# Designing a nanobody against CutA1

The target is the CutA1 divalent ion tolerance protein from Actinomycetes.

Target sequence: MCQVSDYVQVSTAAPSRDVAVELAQQAVGRRLAAGAQIVGPVTSVFWHLGEQGVGEEWQVLLYTTLARYPDLEACLHQAHPWTSPQVTAVPVVKGATGYLNWVSRTVDDA

Starting nanobody, numbered sequentially along the chain: EVQLVESGGGVVQPGGSLRLSCVASRIISEDSSMAWYRQTPGNQRDWLATINGDLNTYYADSVKGRFTVSRDNAKNTVYLQMNSLRPEDTALYYCRDGLYDYWGQGTLVTVSS

All structures here are predicted, and every outcome is computed from the modelled interface rather than measured.

## Round 1

Problem: What does D31Y do in CDR1?

Solution: It is predicted to be neutral, and the starting nanobody remains the working design. Asp31 only grazes the target's Ala74 and Gln78. Tyrosine lies against His77 and Gln78, but the added contact brings no evident advantage.

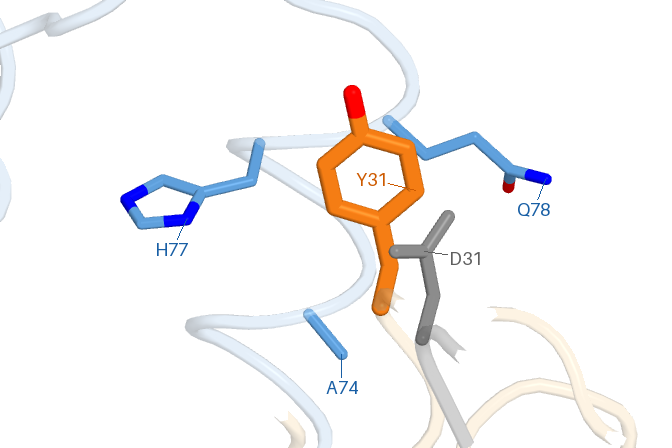
D31Y near target Ala74, His77 and Gln78, with the old side chain gray, the new one orange and target residues blue. Dashes in these pictures mark polar contacts in a single prediction; the discussion ignores those that don't recur across predictions.

## Round 2

Problem: How does S33T fare in CDR1?

Solution: It ranks better and becomes the working design. Both side chains rest on the target's Pro70 and Asp71, but serine hydrogen-bonds to the Pro70 backbone and threonine to Asp71. The extra methyl group may orient the hydroxyl toward this acidic partner.

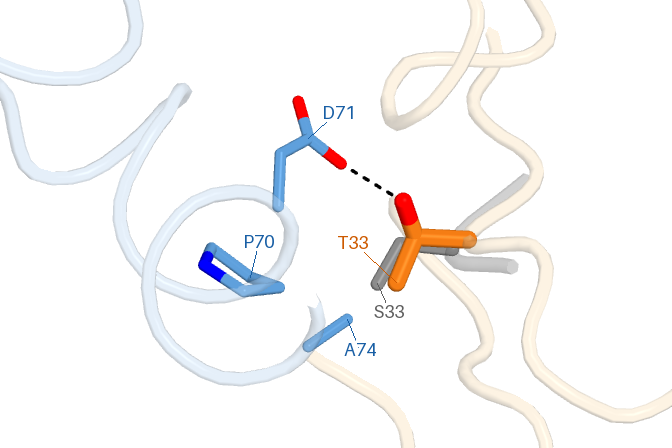
S33T beside target Pro70, Asp71 and Ala74.

## Round 3

Problem: What follows from L99V in CDR3?

Solution: The variant ranks far worse and is dropped. Valine keeps the backbone hydrogen bond to the target's Arg30 but loses leucine's packing on Ala74 and Cys75. With these neighbors in the loop, the shorter side chain apparently has nothing to compensate.

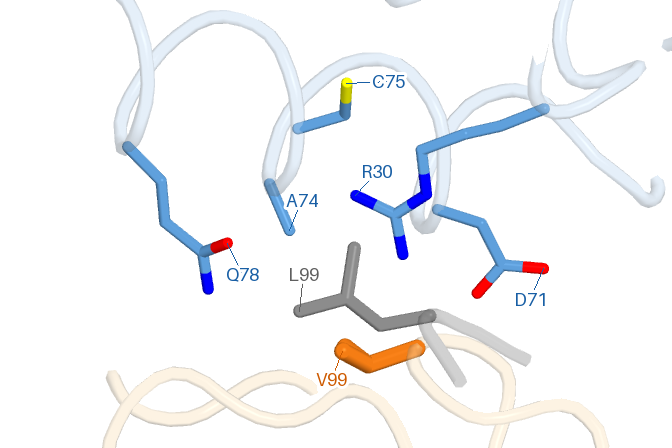
L99V near target Arg30, Ala74 and Cys75.

## Round 4

Problem: What if CDR3 takes Y100N and D101N together?

Solution: The pair outperforms the working design in silico and is carried forward. Position 100 gives up its hydrogen bond to the target's Gln78. Asp101 had no stable partner, whereas Asn101 hydrogen-bonds to Arg68 and the Arg30 backbone and rests on Ala110.

Elsewhere, the nanobody's Asp31 settles against Gln78, while its Tyr58 and Arg96 gain hydrogen bonds to Glu73 and the Asp108 backbone, respectively. This comparison alone cannot divide the credit.

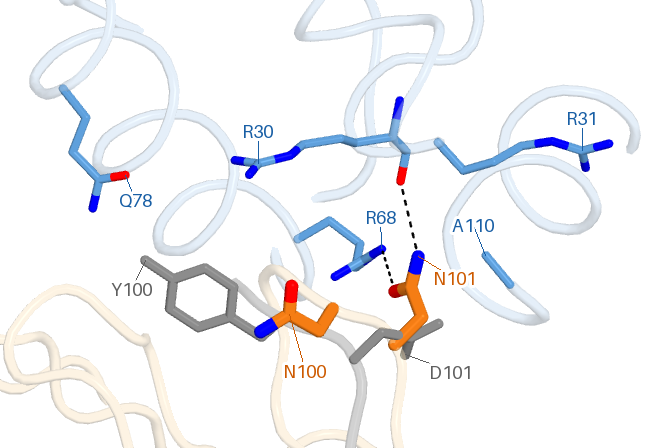
Y100N and D101N near target Arg30, Arg68, Gln78 and Ala110.

## Round 5

Problem: What does the CDR3 reversion N101D do alone?

Solution: It is predicted to be deleterious, so Asn101 stays. Aspartate loses asparagine's contacts and sits near the target's negatively charged Asp109. The nanobody's Arg96 also lets go of Arg68 and Asp108, although Thr33 and Leu99 each regain a contact. The amide probably suits this spot because it can donate a hydrogen bond to a backbone carbonyl and avoids charge repulsion.

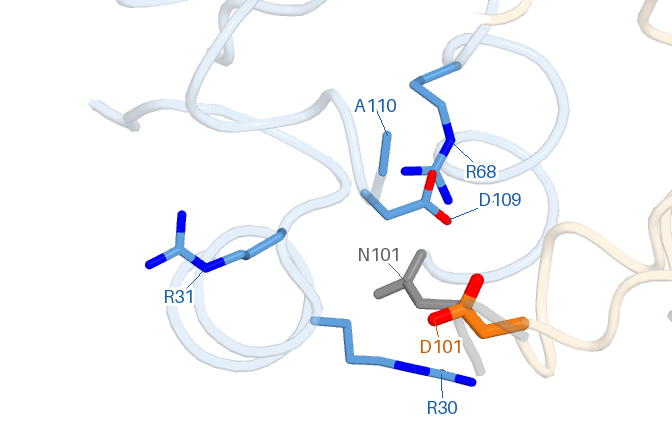
N101D near target Arg30, Arg68 and Asp109.

## Round 6

Problem: How does T33S in CDR1 combine with T50I and Y58E in CDR2?

Solution: The trio ranks far worse and is discarded. No reliable binding pose emerges. In the working design, Thr33 bonds to the target's Asp71, while Thr50 and Tyr58 lie against Pro70. Glutamate would remove an aromatic ring and bring negative charge near Glu73, a plausible but unisolated cause.

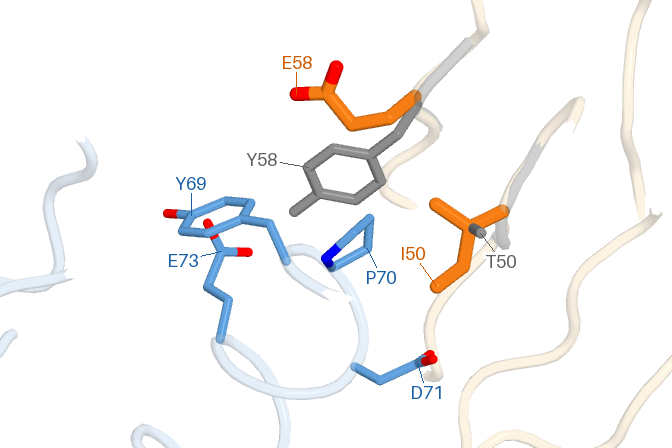
T50I and Y58E overlaid on the earlier pose, near target Pro70 and Glu73.

## Round 7

Problem: What happens with T33N in CDR1 plus G98Y and N101D in CDR3?

Solution: This set underperforms badly in silico and is not kept. The model cannot place it with confidence. Gly98 bonds through its backbone to the target's Arg68, where a ring might not fit, but Thr33 and Asn101 also held hydrogen bonds, so the blame cannot be assigned.

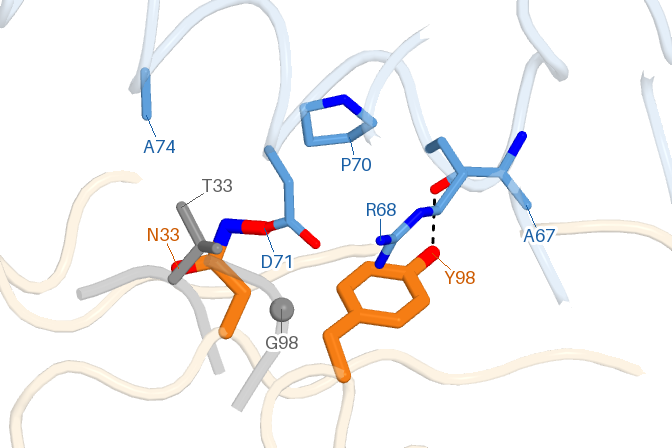
T33N and G98Y near target Arg68, Pro70 and Asp71.

## Round 8

Problem: How does R96K, which preserves the charge, affect CDR3?

Solution: It is predicted to be strongly deleterious, and Arg96 remains. Arginine lies against the target's Arg68 despite their like charges and hydrogen-bonds to the backbones of Asp108 and Ala110. Lysine trades these contacts for a salt bridge to Asp109 while staying near Arg68's charge. The nanobody's Gly98 and Asn101 lose their hydrogen bonds too, suggesting that arginine's flat, multi-donor guanidinium group organizes the loop.

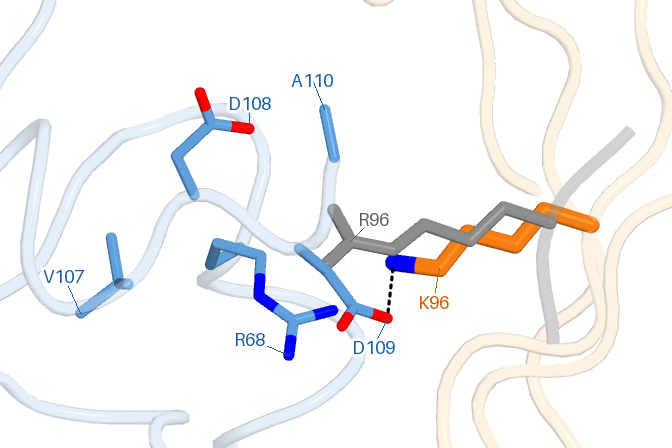
R96K near target Arg68, Asp108, Asp109 and Ala110.

## Round 9

Problem: What comes of D31N and T33F in CDR1 with G98Q in CDR3?

Solution: They rank far worse, leaving the working design unchanged. The original residues bond to the target's Gln78, Asp71 and Arg68, respectively, but the variant has no dependable pose. Phenylalanine cannot replace threonine's hydrogen bond, and added bulk at 33 or 98 may crowd the interface.

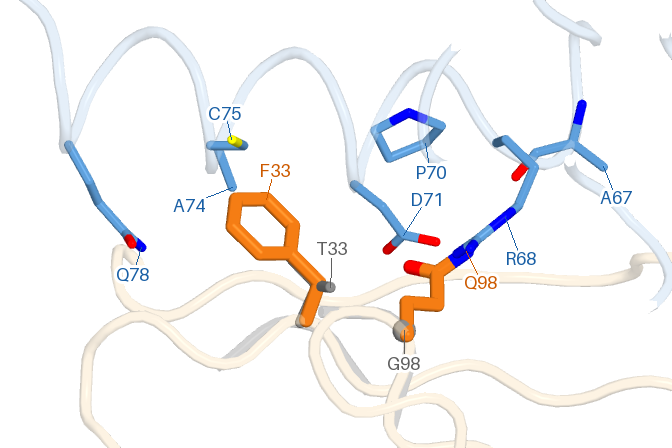
T33F and G98Q overlaid on the earlier pose, near target Arg68 and Asp71.

## Round 10

Problem: What do D31S, Y58F and L99V do, one in each CDR?

Solution: Together they are predicted to be beneficial and form the new working design. Ser31 hydrogen-bonds to the target's Gln78, which Asp31 did through its backbone. Phe58 stays on Pro70 but lacks the hydroxyl that bonded to Glu73. Leu99 had come to rest on Asp71 and Cys75; valine keeps Asp71 and restores the backbone bond to Arg30. The nanobody's Asn100 now bonds to Arg30 too.

Since L99V fared poorly in round 3, its effect seems to depend on context, perhaps on having Asn100 and Asn101 alongside.

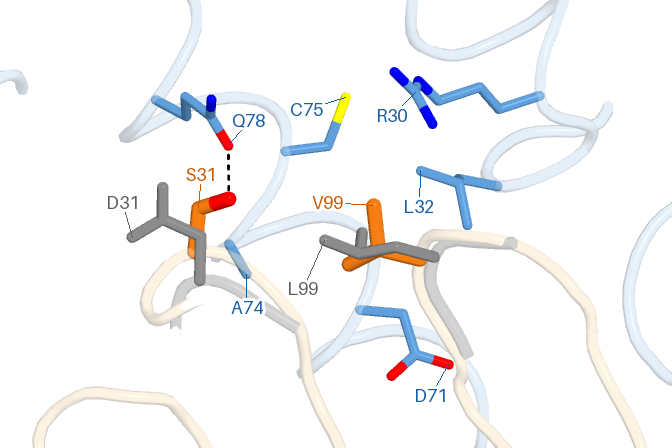
D31S and L99V near target Arg30, Asp71 and Gln78.

## Round 11

Problem: What is the effect of V99Y in CDR3?

Solution: Tyrosine ranks far worse, so valine stays. The pose shifts, and Tyr99 merely brushes the target's Gln78 instead of engaging Arg30 and Asp71. The nanobody's Ser31 and Arg96 also lose contacts. The ring is probably too large for a site that takes valine or leucine.

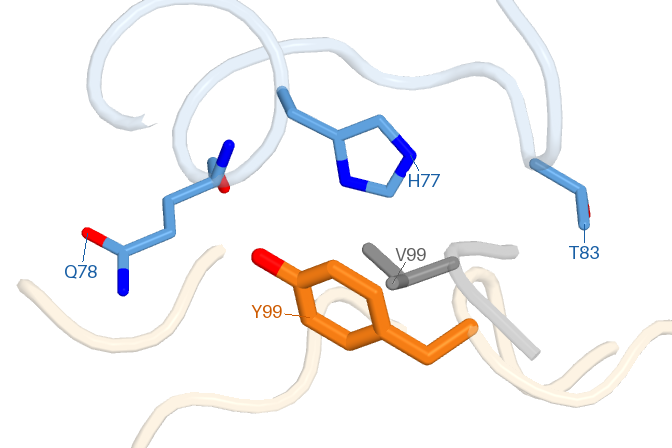
V99Y with the old binder overlaid on the new pose, near target His77, Gln78 and Thr83.

## Round 12

Problem: How do S31T and T33N fare in CDR1?

Solution: They underperform by a wide margin in silico and are set aside. Thr31 loses serine's hold on the target's Gln78 and hardly reaches Ala74. Asn33 bonds to Asp71 and the Pro70 backbone but no longer packs on Asp71. Although framework Trp47 gains contact with Leu66, the nanobody's Asn100 and Asn101 lose their hydrogen bonds. Small CDR1 changes may therefore unsettle CDR3.

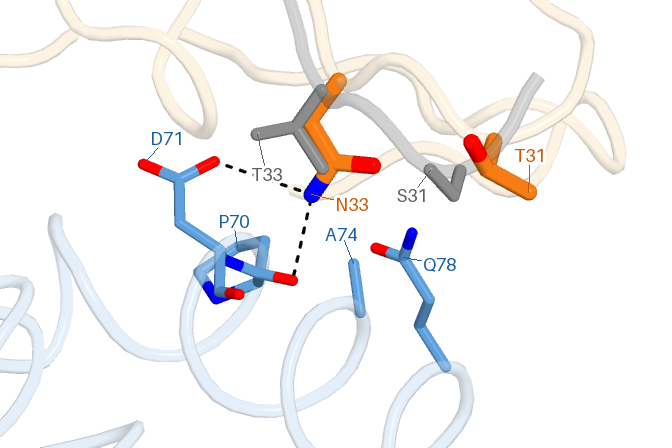
S31T and T33N near target Pro70, Asp71, Ala74 and Gln78.

## Round 13

Problem: Where does N101S in CDR3 lead?

Solution: This mutation is predicted to be strongly deleterious and is dropped. It yields no trustworthy pose. Serine is presumably too short to span the target's Arg30 and Arg68 as asparagine does, so removing the negative charge is not enough.

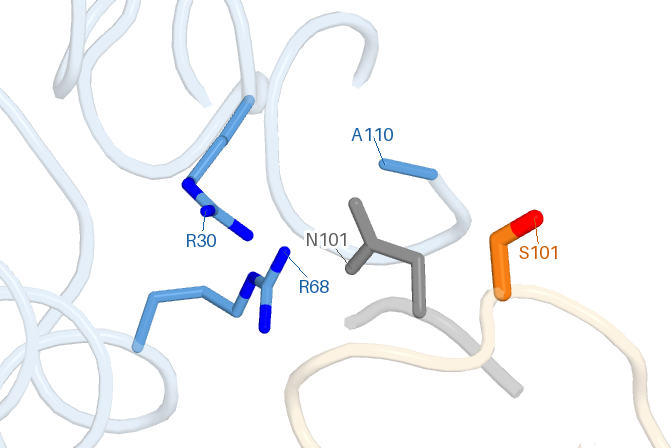
N101S overlaid on the earlier pose, near target Arg30, Arg68 and Ala110.

## Round 14

Problem: What if F58Y in CDR2 and V99L in CDR3 are reverted together?

Solution: The result ranks worse, and Phe58 and Val99 are retained. Tyr58 recovers its bond to the target's Glu73, and Leu99 adds packing on Ala74 and Cys75. However, positions 99 and 100 both lose their hydrogen bonds to Arg30, which may matter more here.

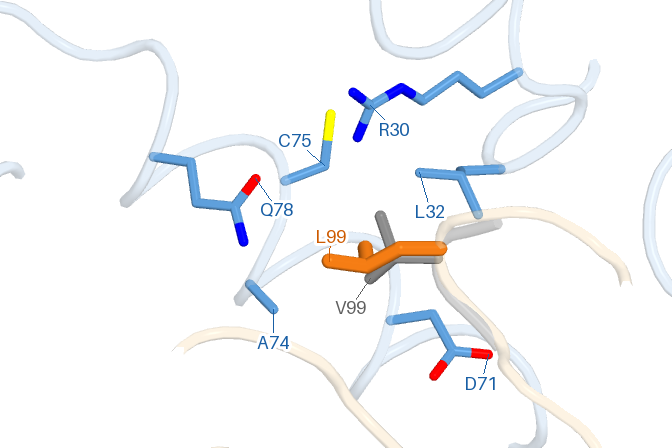
V99L near target Arg30, Asp71, Ala74 and Cys75.

## Round 15

Problem: What do S31D and T33V in CDR1 do alongside R96L in CDR3?

Solution: The combination ranks far worse and is abandoned. Its placement on the target is uncertain. Valine lacks the hydroxyl that Thr33 offers the target's Asp71, and leucine cannot make Arg96's bonds to Asp108 and Ala110. Either loss could contribute, as could the change beside Gln78.

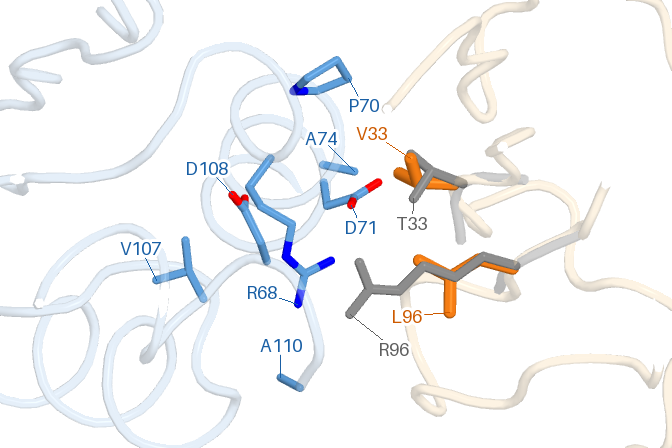
T33V and R96L overlaid on the earlier pose, near target Asp71, Asp108 and Ala110.

## Round 16

Problem: How about F58S in CDR2 with R96F and G98R in CDR3?

Solution: In silico they underperform heavily, and the working design stands. No convincing complex forms. Serine removes the ring on the target's Pro70, phenylalanine removes Arg96's hydrogen-bond donors, and Arg98 would put bulk and positive charge beside Arg68. Their separate effects are unknown.

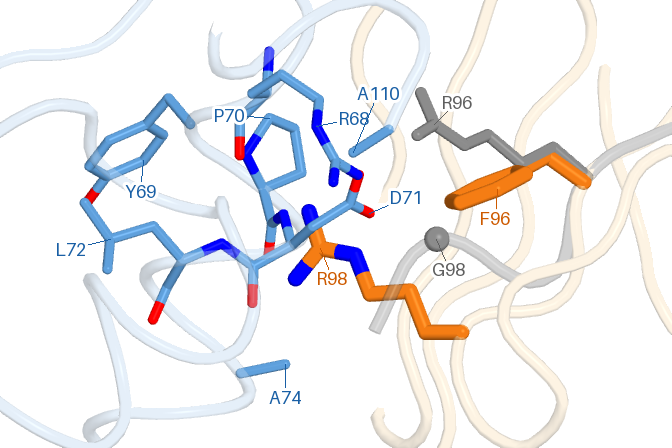
R96F and G98R overlaid on the earlier pose, near target Arg68 and Ala110.

## Round 17

Problem: What results from T33F, T50V and R96S, one in each CDR?

Solution: The set is predicted to be strongly deleterious and is not adopted. Its pose is unresolved. Valine resembles Thr50 in shape and might still rest on the target's Pro70, so the lost bonds to Asp71, Asp108 and Ala110 are likelier, though untested, explanations.

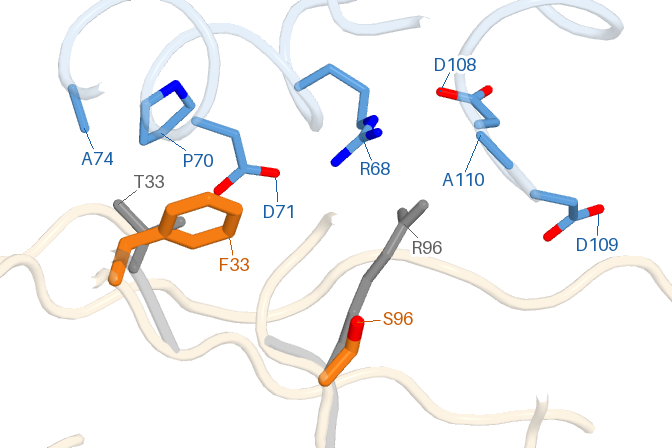
T33F and R96S overlaid on the earlier pose, near target Asp71, Asp108 and Ala110.

## The best design

The round 10 design, carrying D31S, S33T, Y58F, L99V, Y100N and D101N, ranks far better than the start and has a confidently predicted interface.

Its sequence: EVQLVESGGGVVQPGGSLRLSCVASRIISESSTMAWYRQTPGNQRDWLATINGDLNTFYADSVKGRFTVSRDNAKNTVYLQMNSLRPEDTALYYCRDGVNNYWGQGTLVTVSS

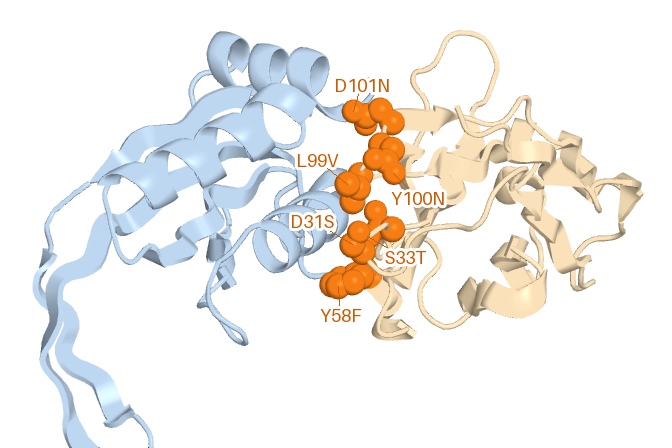
The final complex, with the target pale blue, the nanobody pale orange and the mutated side chains as orange spheres.

## What CutA1 wants from a binder

The predictions favor a CDR3 that hydrogen-bonds to the target's Arg30, Arg68 and C-terminal backbone. Arg96 and Asn101 have the clearest support, since single replacements of either rank worse. Gly98 and Val99 contribute backbone bonds, and Asn100 adds a link to Arg30. Position 99 suits an aliphatic side chain, with the choice of valine or leucine apparently depending on its neighbors.

Along the target's Pro70 to Gln78 stretch, the models favor small hydroxyl side chains: Thr33 for Asp71 and, less certainly, Ser31 for Gln78. Thr50 and an aromatic ring at 58 cover Pro70, while framework Trp47 and Trp103 touch Ala67 and Ala110.

The predictions argue against lysine at 96, tyrosine at 99, and aspartate or serine at 101. Bulk at 33 or 98 also looks risky, though it appears only in combinations. A new salt bridge or extra packing is not expected to pay if it costs the CDR3 hydrogen-bond network.